Interviewer: The site on actinodefensin-associated protein B mixes greasy side chains, acidic groups and strand backbone. How can a nanobody satisfy such different chemistries at once?

Designer: We can compare variants with the baseline, the best design so far. Every structure and binding effect here is computed, a prediction model's judgment of the interface, and none is measured.

Interviewer: The target sequence is: MTGGPVSRPAGSPLRLAPHVTYTSLPHGGGVLVNGVTLEVAECGEYHSRIIDRLLVRGMPDPQDIPAARAVCEELIHGGWLTVSLPDL

The starting nanobody, numbered sequentially along its chain, is: QVQLVESGGGLVQAGGSLRLSCTASGRTFNIILMAWFRQAPGKERDRVSAILIINDRTWYHDSVKGRFTISRDNAKNTVYLQMNSLKPEDTAVYYCAAVGLGGSRILVRYDYWGQGTQVTVSS

Predicted structure:
Amino acid sequence: MTGGPVSRPAGSPLRLAPHVTYTSLPHGGGVLVNGVTLEVAECGEYHSRIIDRLLVRGMPDPQDIPAARAVCEELIHGGWLTVSLPDL
Amino acid sequence: QVQLVESGGGLVQAGGSLRLSCTASGRTFNIILMAWFRQAPGKERDRVSAILIINDRTWYHDSVKGRFTISRDNAKNTVYLQMNSLKPEDTAVYYCAAVGLGGSRILVRYDYWGQGTQVTVSS
Repeated sequence: MTGGPVSRPAGSPLRLAPHVTYTSLPHGGGVLVNGVTLEVAECGEYHSRIIDRLLVRGMPDPQDIPAARAVCEELIHGGWLTVSLPDL
Repeated sequence: QVQLVESGGGLVQAGGSLRLSCTASGRTFNIILMAWFRQAPGKERDRVSAILIINDRTWYHDSVKGRFTISRDNAKNTVYLQMNSLKPEDTAVYYCAAVGLGGSRILVRYDYWGQGTQVTVSS
């Protein structure tokens, strides 16, 4: 086991947690479904835009940084998102 | 608001089949997902199956996979649960539930619940 420097992937990418699906809604917003628990989170247009950017790019737009941090923290604590760590 | 009414429950022998129906009425255009739950005597309510209205994506609890099928009829605002190869442990009150568009919240509970329909599977 190496004690080398902590490796952080570019943009410390977030991803959907296992068994979680995200579906965009036709008129804005989105829904997260946990396929194991059948828990559901409905997200409004603003939060869905942040989630879409995070899932595609791994980083929010700069103008959304404060809201994105809160959204990510809430979604991670709820088990909807997880931090992807490189092959540890 | 939205009202959900279940039907199709009853008494059936082990190995038999039943088809449950849940019809939504009211402001149904806001419903994005419908699900079945069940509560056996002395137990907590548990998930059974769900269907996402926009694309008909389905999910099942492992204990019912291969035996139960969730489906819907968009024209009738109705969701079905076809229950095959029934076992005594499937005995429960079955509830229909739905998630509606609700606003800016990240975590949403199931907003609407039916009254339940009893399914009894005898050995």

Binder L52, in CDR2, rests against target T23 and V31. Does L52→I give a stronger or weaker predicted binder?

Designer: Much weaker, with no reliable pose. Isoleucine is equally greasy but branches nearer the backbone, so shape probably matters here.

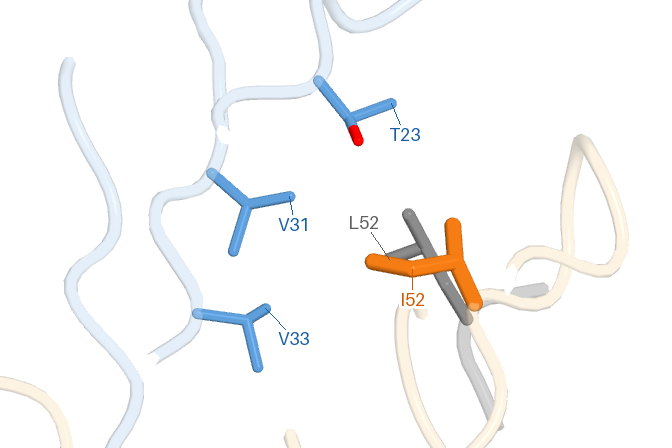
L52→I beside target T23, V31 and V33, with the old side chain gray, the new one orange and the target blue. Throughout, dashed lines are the polar contacts of just the one model drawn; only those that persist from model to model count as bonds in the text.

Interviewer: Binder I32, in CDR1, touches target V31. Is predicted binding enhanced by I32→V?

Designer: Yes, and this becomes the baseline. Valine touches both target L25 and V31, while CDR3 shifts, gaining hydrogen bonds to target E42 and H47 but losing some packing on E42. The smaller residue may let the loops seat better.

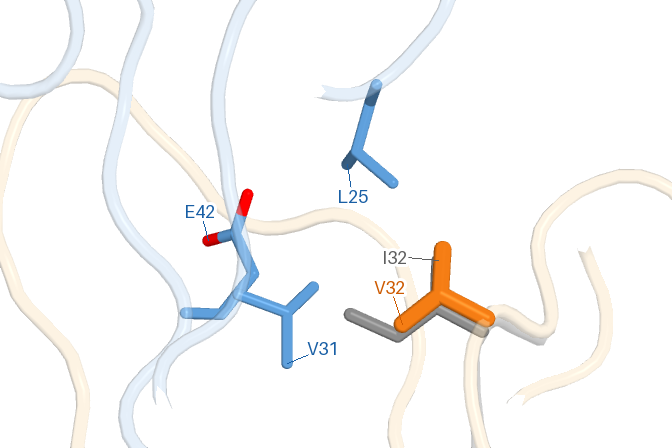
I32→V with target L25, V31 and E42.

Interviewer: Binder Y110, in CDR3, lies on target V40 and hydrogen-bonds to the target's L38 backbone. Is Y110→V predicted to improve on the baseline?

Designer: No, it is a large step backward. Valine makes no lasting contact, and binder R47 loses its bond to target V36. Tyrosine's reach and hydroxyl probably anchor this edge.

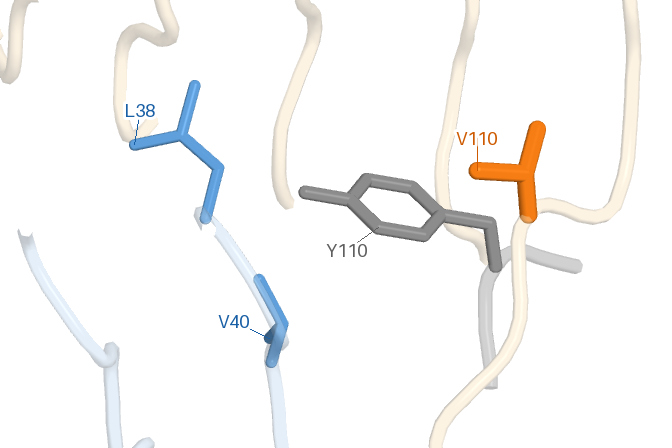
Y110→V with target L38 and V40.

Interviewer: Take L52→M, I54→L, G103→F and S104→D together. L52 meets target T23 and V31, and I54 target P26. In CDR3, G103 grazes target E42 and G44, and S104's backbone bonds to target H47. An improvement?

Designer: No, the prediction is far worse. M52 loses target T23, although L54 adds target L25 and D104 bonds to target G44. F103 gains nothing. No single edit can be blamed.

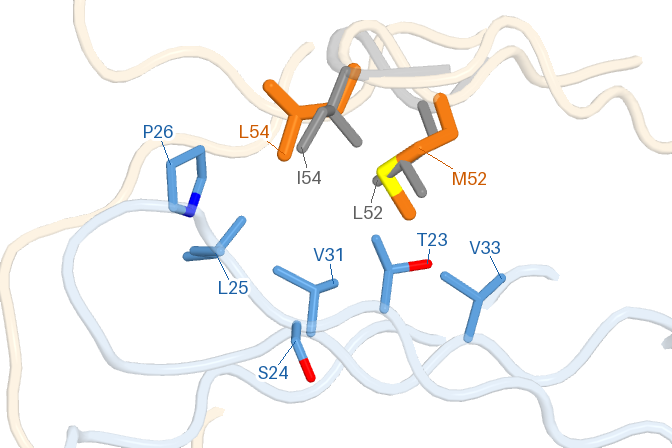
I54→L and L52→M near target T23, L25, P26 and V31.

Interviewer: What about L52→Q, I106→E, V108→Y and R109→Y? L52 sits as before. In CDR3, I106 touches target C43, H47, E74 and L75, V108 touches target A41 and W80, and R109 pairs backbones with target V40. Stronger or weaker?

Designer: Far weaker in the prediction, and the docking is uncertain. Polar replacements at greasy contacts, or crowding by tyrosine, could be responsible.

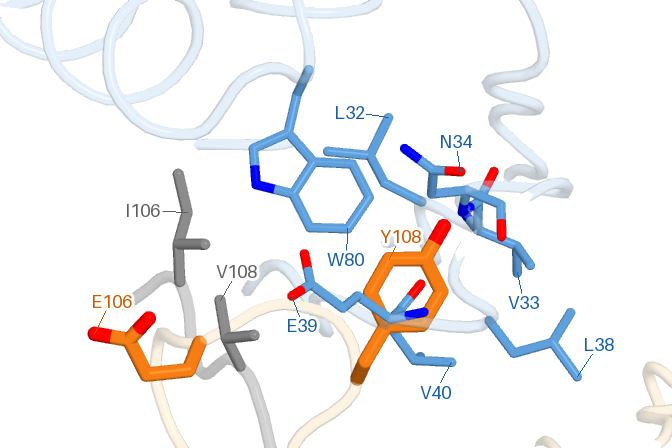
I106→E and V108→Y, laid onto the earlier design's pose, near target L38, V40 and W80.

Interviewer: Binder R105 only brushes target E42, C43, G44 and H47. Does R105→G enhance modelled binding?

Designer: It does, and we keep it. G105 forms a backbone hydrogen bond with target G44, while binder S104 releases target H47. Glycine's flexibility probably lets the loop lie closer.

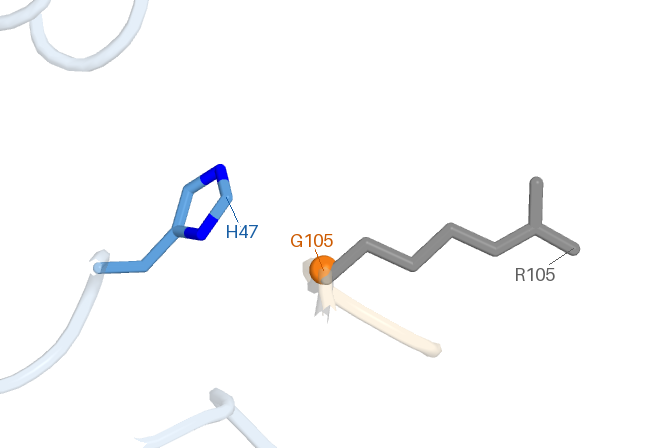
R105→G beside target H47.

Interviewer: Binder L101, in CDR3, skims target L25 and E42. Is L101→K predicted to beat the baseline?

Designer: No, they are roughly equal, so leucine stays. Lysine leans on target L25 and bonds to the target's G28 backbone, perhaps just repaying the cost of shedding water.

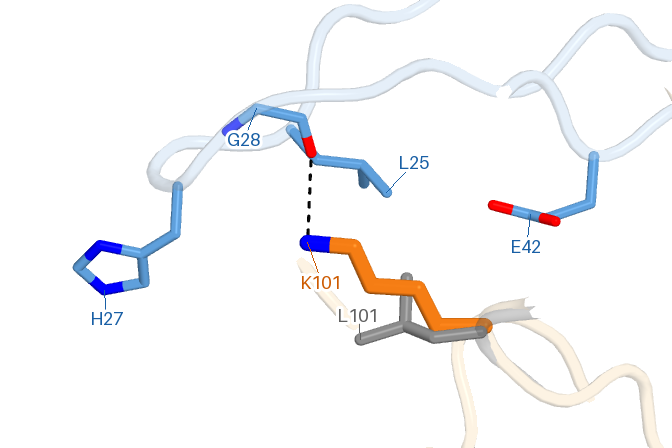
L101→K with target L25, H27, G28 and E42.

Interviewer: Consider N55→T and R57→Q in CDR2, with I106→W and Y110→E. N55 grazes target T23, R57 touches target T21, I106 meets target C43, H47 and L75, and Y110 holds target L38 and V40. Is that an improvement?

Designer: No, a large predicted setback, without a dependable pose. Losing Y110 is a plausible cause, given the valine result, but tryptophan may also be too bulky.

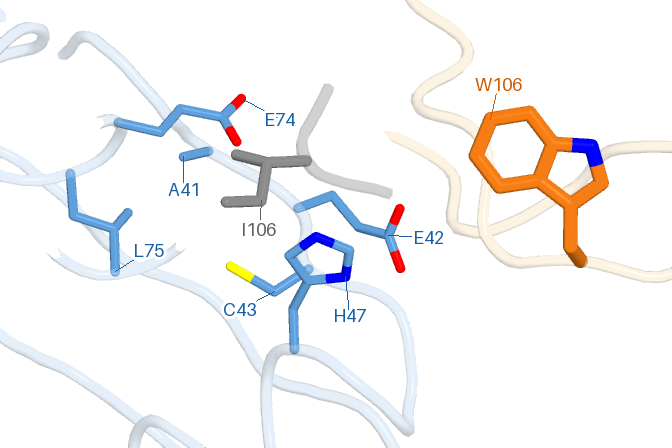
I106→W, laid onto the earlier design's pose, near target C43, H47, E74 and L75.

Interviewer: Binder S104 now just grazes target G44. Is S104→G stronger or weaker?

Designer: Neither; predicted binding is comparable, and serine stays. Glycine makes the same faint contact, suggesting the hydroxyl contributes little.

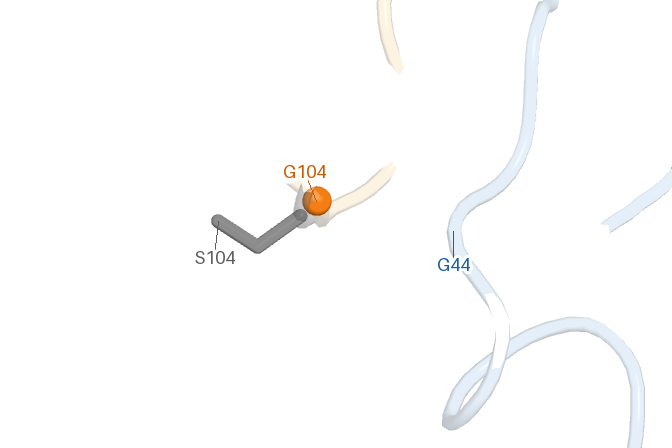
S104→G beside target G44.

Interviewer: Binder G105 pairs backbones with target G44. Is binding enhanced by G105→Y?

Designer: No, it is predicted to be greatly diminished. Tyrosine touches target H47 and bonds to target E74, but its backbone partner becomes target E42. Binder V32 loses target L25, and L52 loses target V31. The ring seems to displace the binder, so new contacts need not mean a better fit.

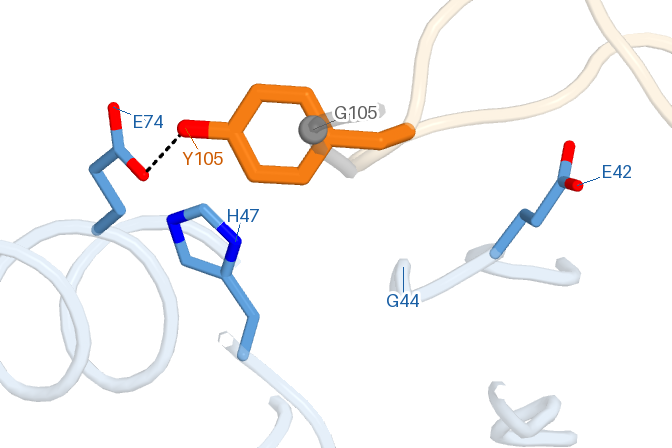
G105→Y with target E42, G44, H47 and E74.

Interviewer: Binder G100, in CDR3, hardly reaches target E42. Is G100→A a predicted improvement?

Designer: No, roughly equal, so it is set aside. Alanine stays peripheral. Binder L101 gains packing on target L25 and E42 while G102 loses its bond to E42, possibly an even trade.

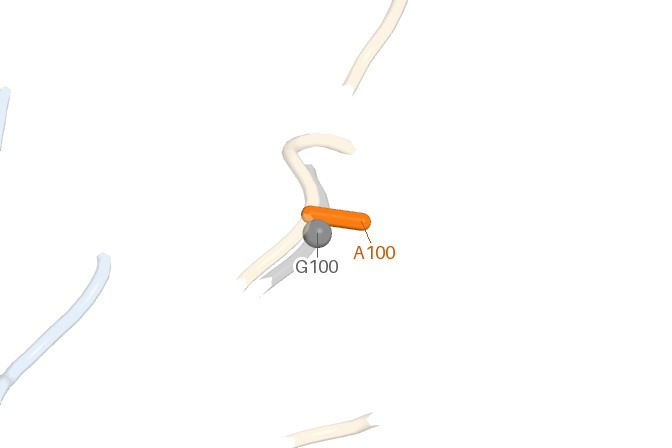
G100→A, with no target residue close enough to draw.

Interviewer: Binder M34, in CDR1, has no consistent target contact. Does M34→V improve things?

Designer: No, it is predicted to be on par, and methionine stays. Valine also stays clear of the target, which probably explains it.

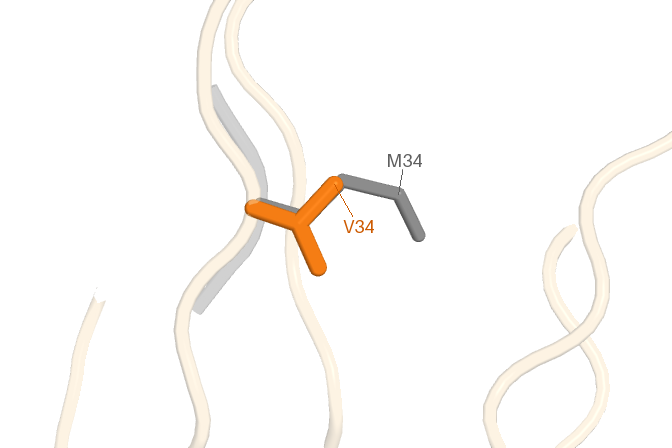
M34→V, with no target residue near enough to show.

Interviewer: Now take A50→G in CDR2 with V99→A, L101→M and I106→T in CDR3. A50 touches target L38, V99 target V40 and E42, and I106 target C43, H47 and L75, while L101 skims target L25 and E42. Stronger or weaker?

Designer: Much weaker, by prediction. G50 and A99 retain only faint contact. M101 packs more closely and T106 bonds to target E42 and E74, but binder G105 and L107 lose their backbone pairing. Trimming several greasy side chains may loosen the fit.

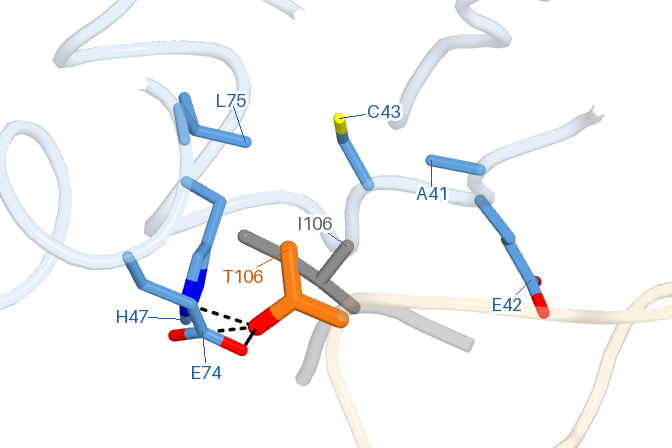
I106→T with target E42, C43, H47, E74 and L75.

Interviewer: How about L33→N, M34→V, G102→S and V108→S? L33, in CDR1, touches target V40, and M34 nothing steadily. G102's backbone bonds to target E42, and V108 meets target A41 and W80. Is binding enhanced?

Designer: No, predicted binding falls sharply. N33 still touches target V40 and both serines bond to target E42, but position 108 loses target W80, and G105 and L107 again come unpaired. The polar gains apparently cannot compensate, though the culprit is unclear.

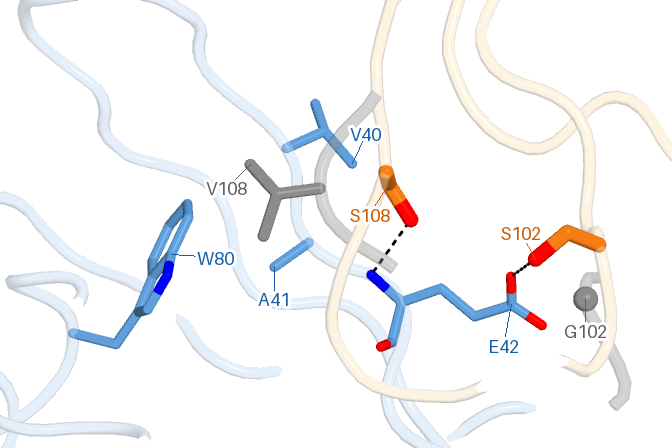
V108→S and G102→S with target V40, A41, E42 and W80.

Interviewer: Try I54→S, G100→A, L101→K and L107→K. I54 touches target P26, G100 and L101 graze target E42, L101 also skims target L25, and L107 pairs backbones with target E42. Is this predicted to improve on the baseline?

Designer: Yes, and all four carry forward. S54 still touches target P26, and A100 stays peripheral. K101 bonds to the target backbone at H27 and G28. K107 keeps its pairing and lies against target E42, whose charge may suit it. G100→A and L101→K were each neutral alone, so the gain may come from the other edits or the combination.

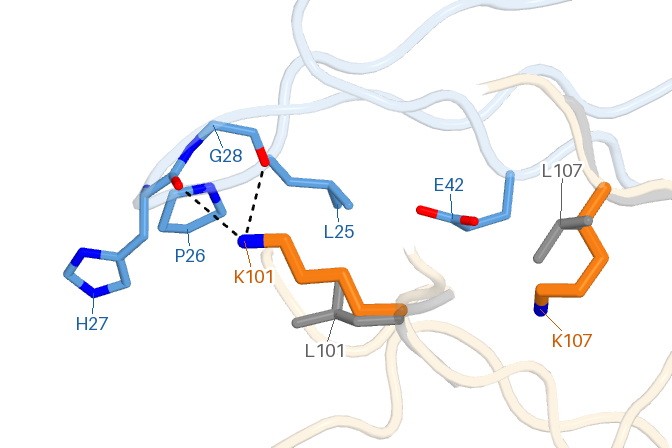
L107→K and L101→K with target H27, G28 and E42.

Interviewer: Binder K101 holds that backbone at target H27 and G28. Is K101→R an improvement?

Designer: No, it is on par in the prediction, so lysine stays. Arginine keeps those bonds and adds packing on target H27. Either long, basic side chain seems to serve.

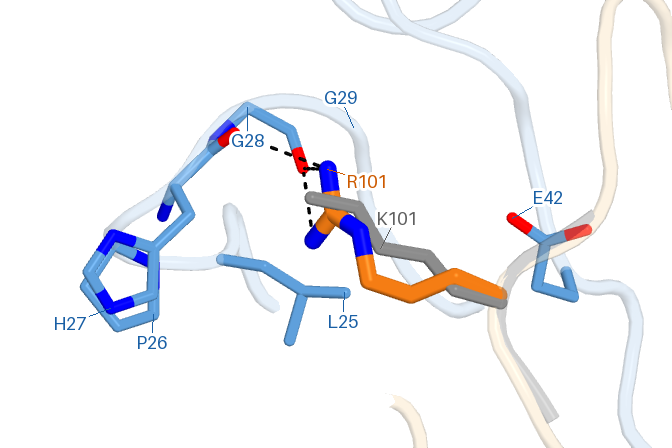
K101→R with target P26, H27 and G28.

Interviewer: Which design is best overall?

Designer: The one carrying I32→V, I54→S, G100→A, L101→K, R105→G and L107→K. Its predicted binding is far better than the start's, with a confidently modelled interface.

Its sequence is: QVQLVESGGGLVQAGGSLRLSCTASGRTFNIVLMAWFRQAPGKERDRVSAILISNDRTWYHDSVKGRFTISRDNAKNTVYLQMNSLKPEDTAVYYCAAVAKGGSGIKVRYDYWGQGTQVTVSS

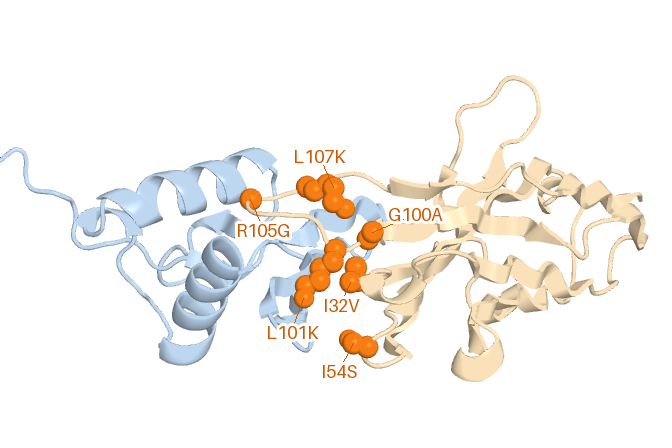
The final complex, target pale blue and binder pale orange, with side chains that differ from the start as orange spheres.

Interviewer: What does this target want from a binder?

Designer: The predictions favor well-fitted greasy contacts on its strands: binder V32 on target L25 and V31, L52 on target T23 and V31, and Y110 on target V40, with a bond to the L38 backbone. Binder R47 and W59 flank target L38, I106 meets the helices and V108 reaches target W80, though none of those four was changed alone.

They also favor glycine at binder 105 and CDR3 backbone pairing with target E42 and G44. Lysines fit at binder 101 and 107, without clear individual credit. They disfavor isoleucine at 52, bulk at 105, losing tyrosine at 110, and combinations that trade greasy packing and backbone pairing for polar contacts.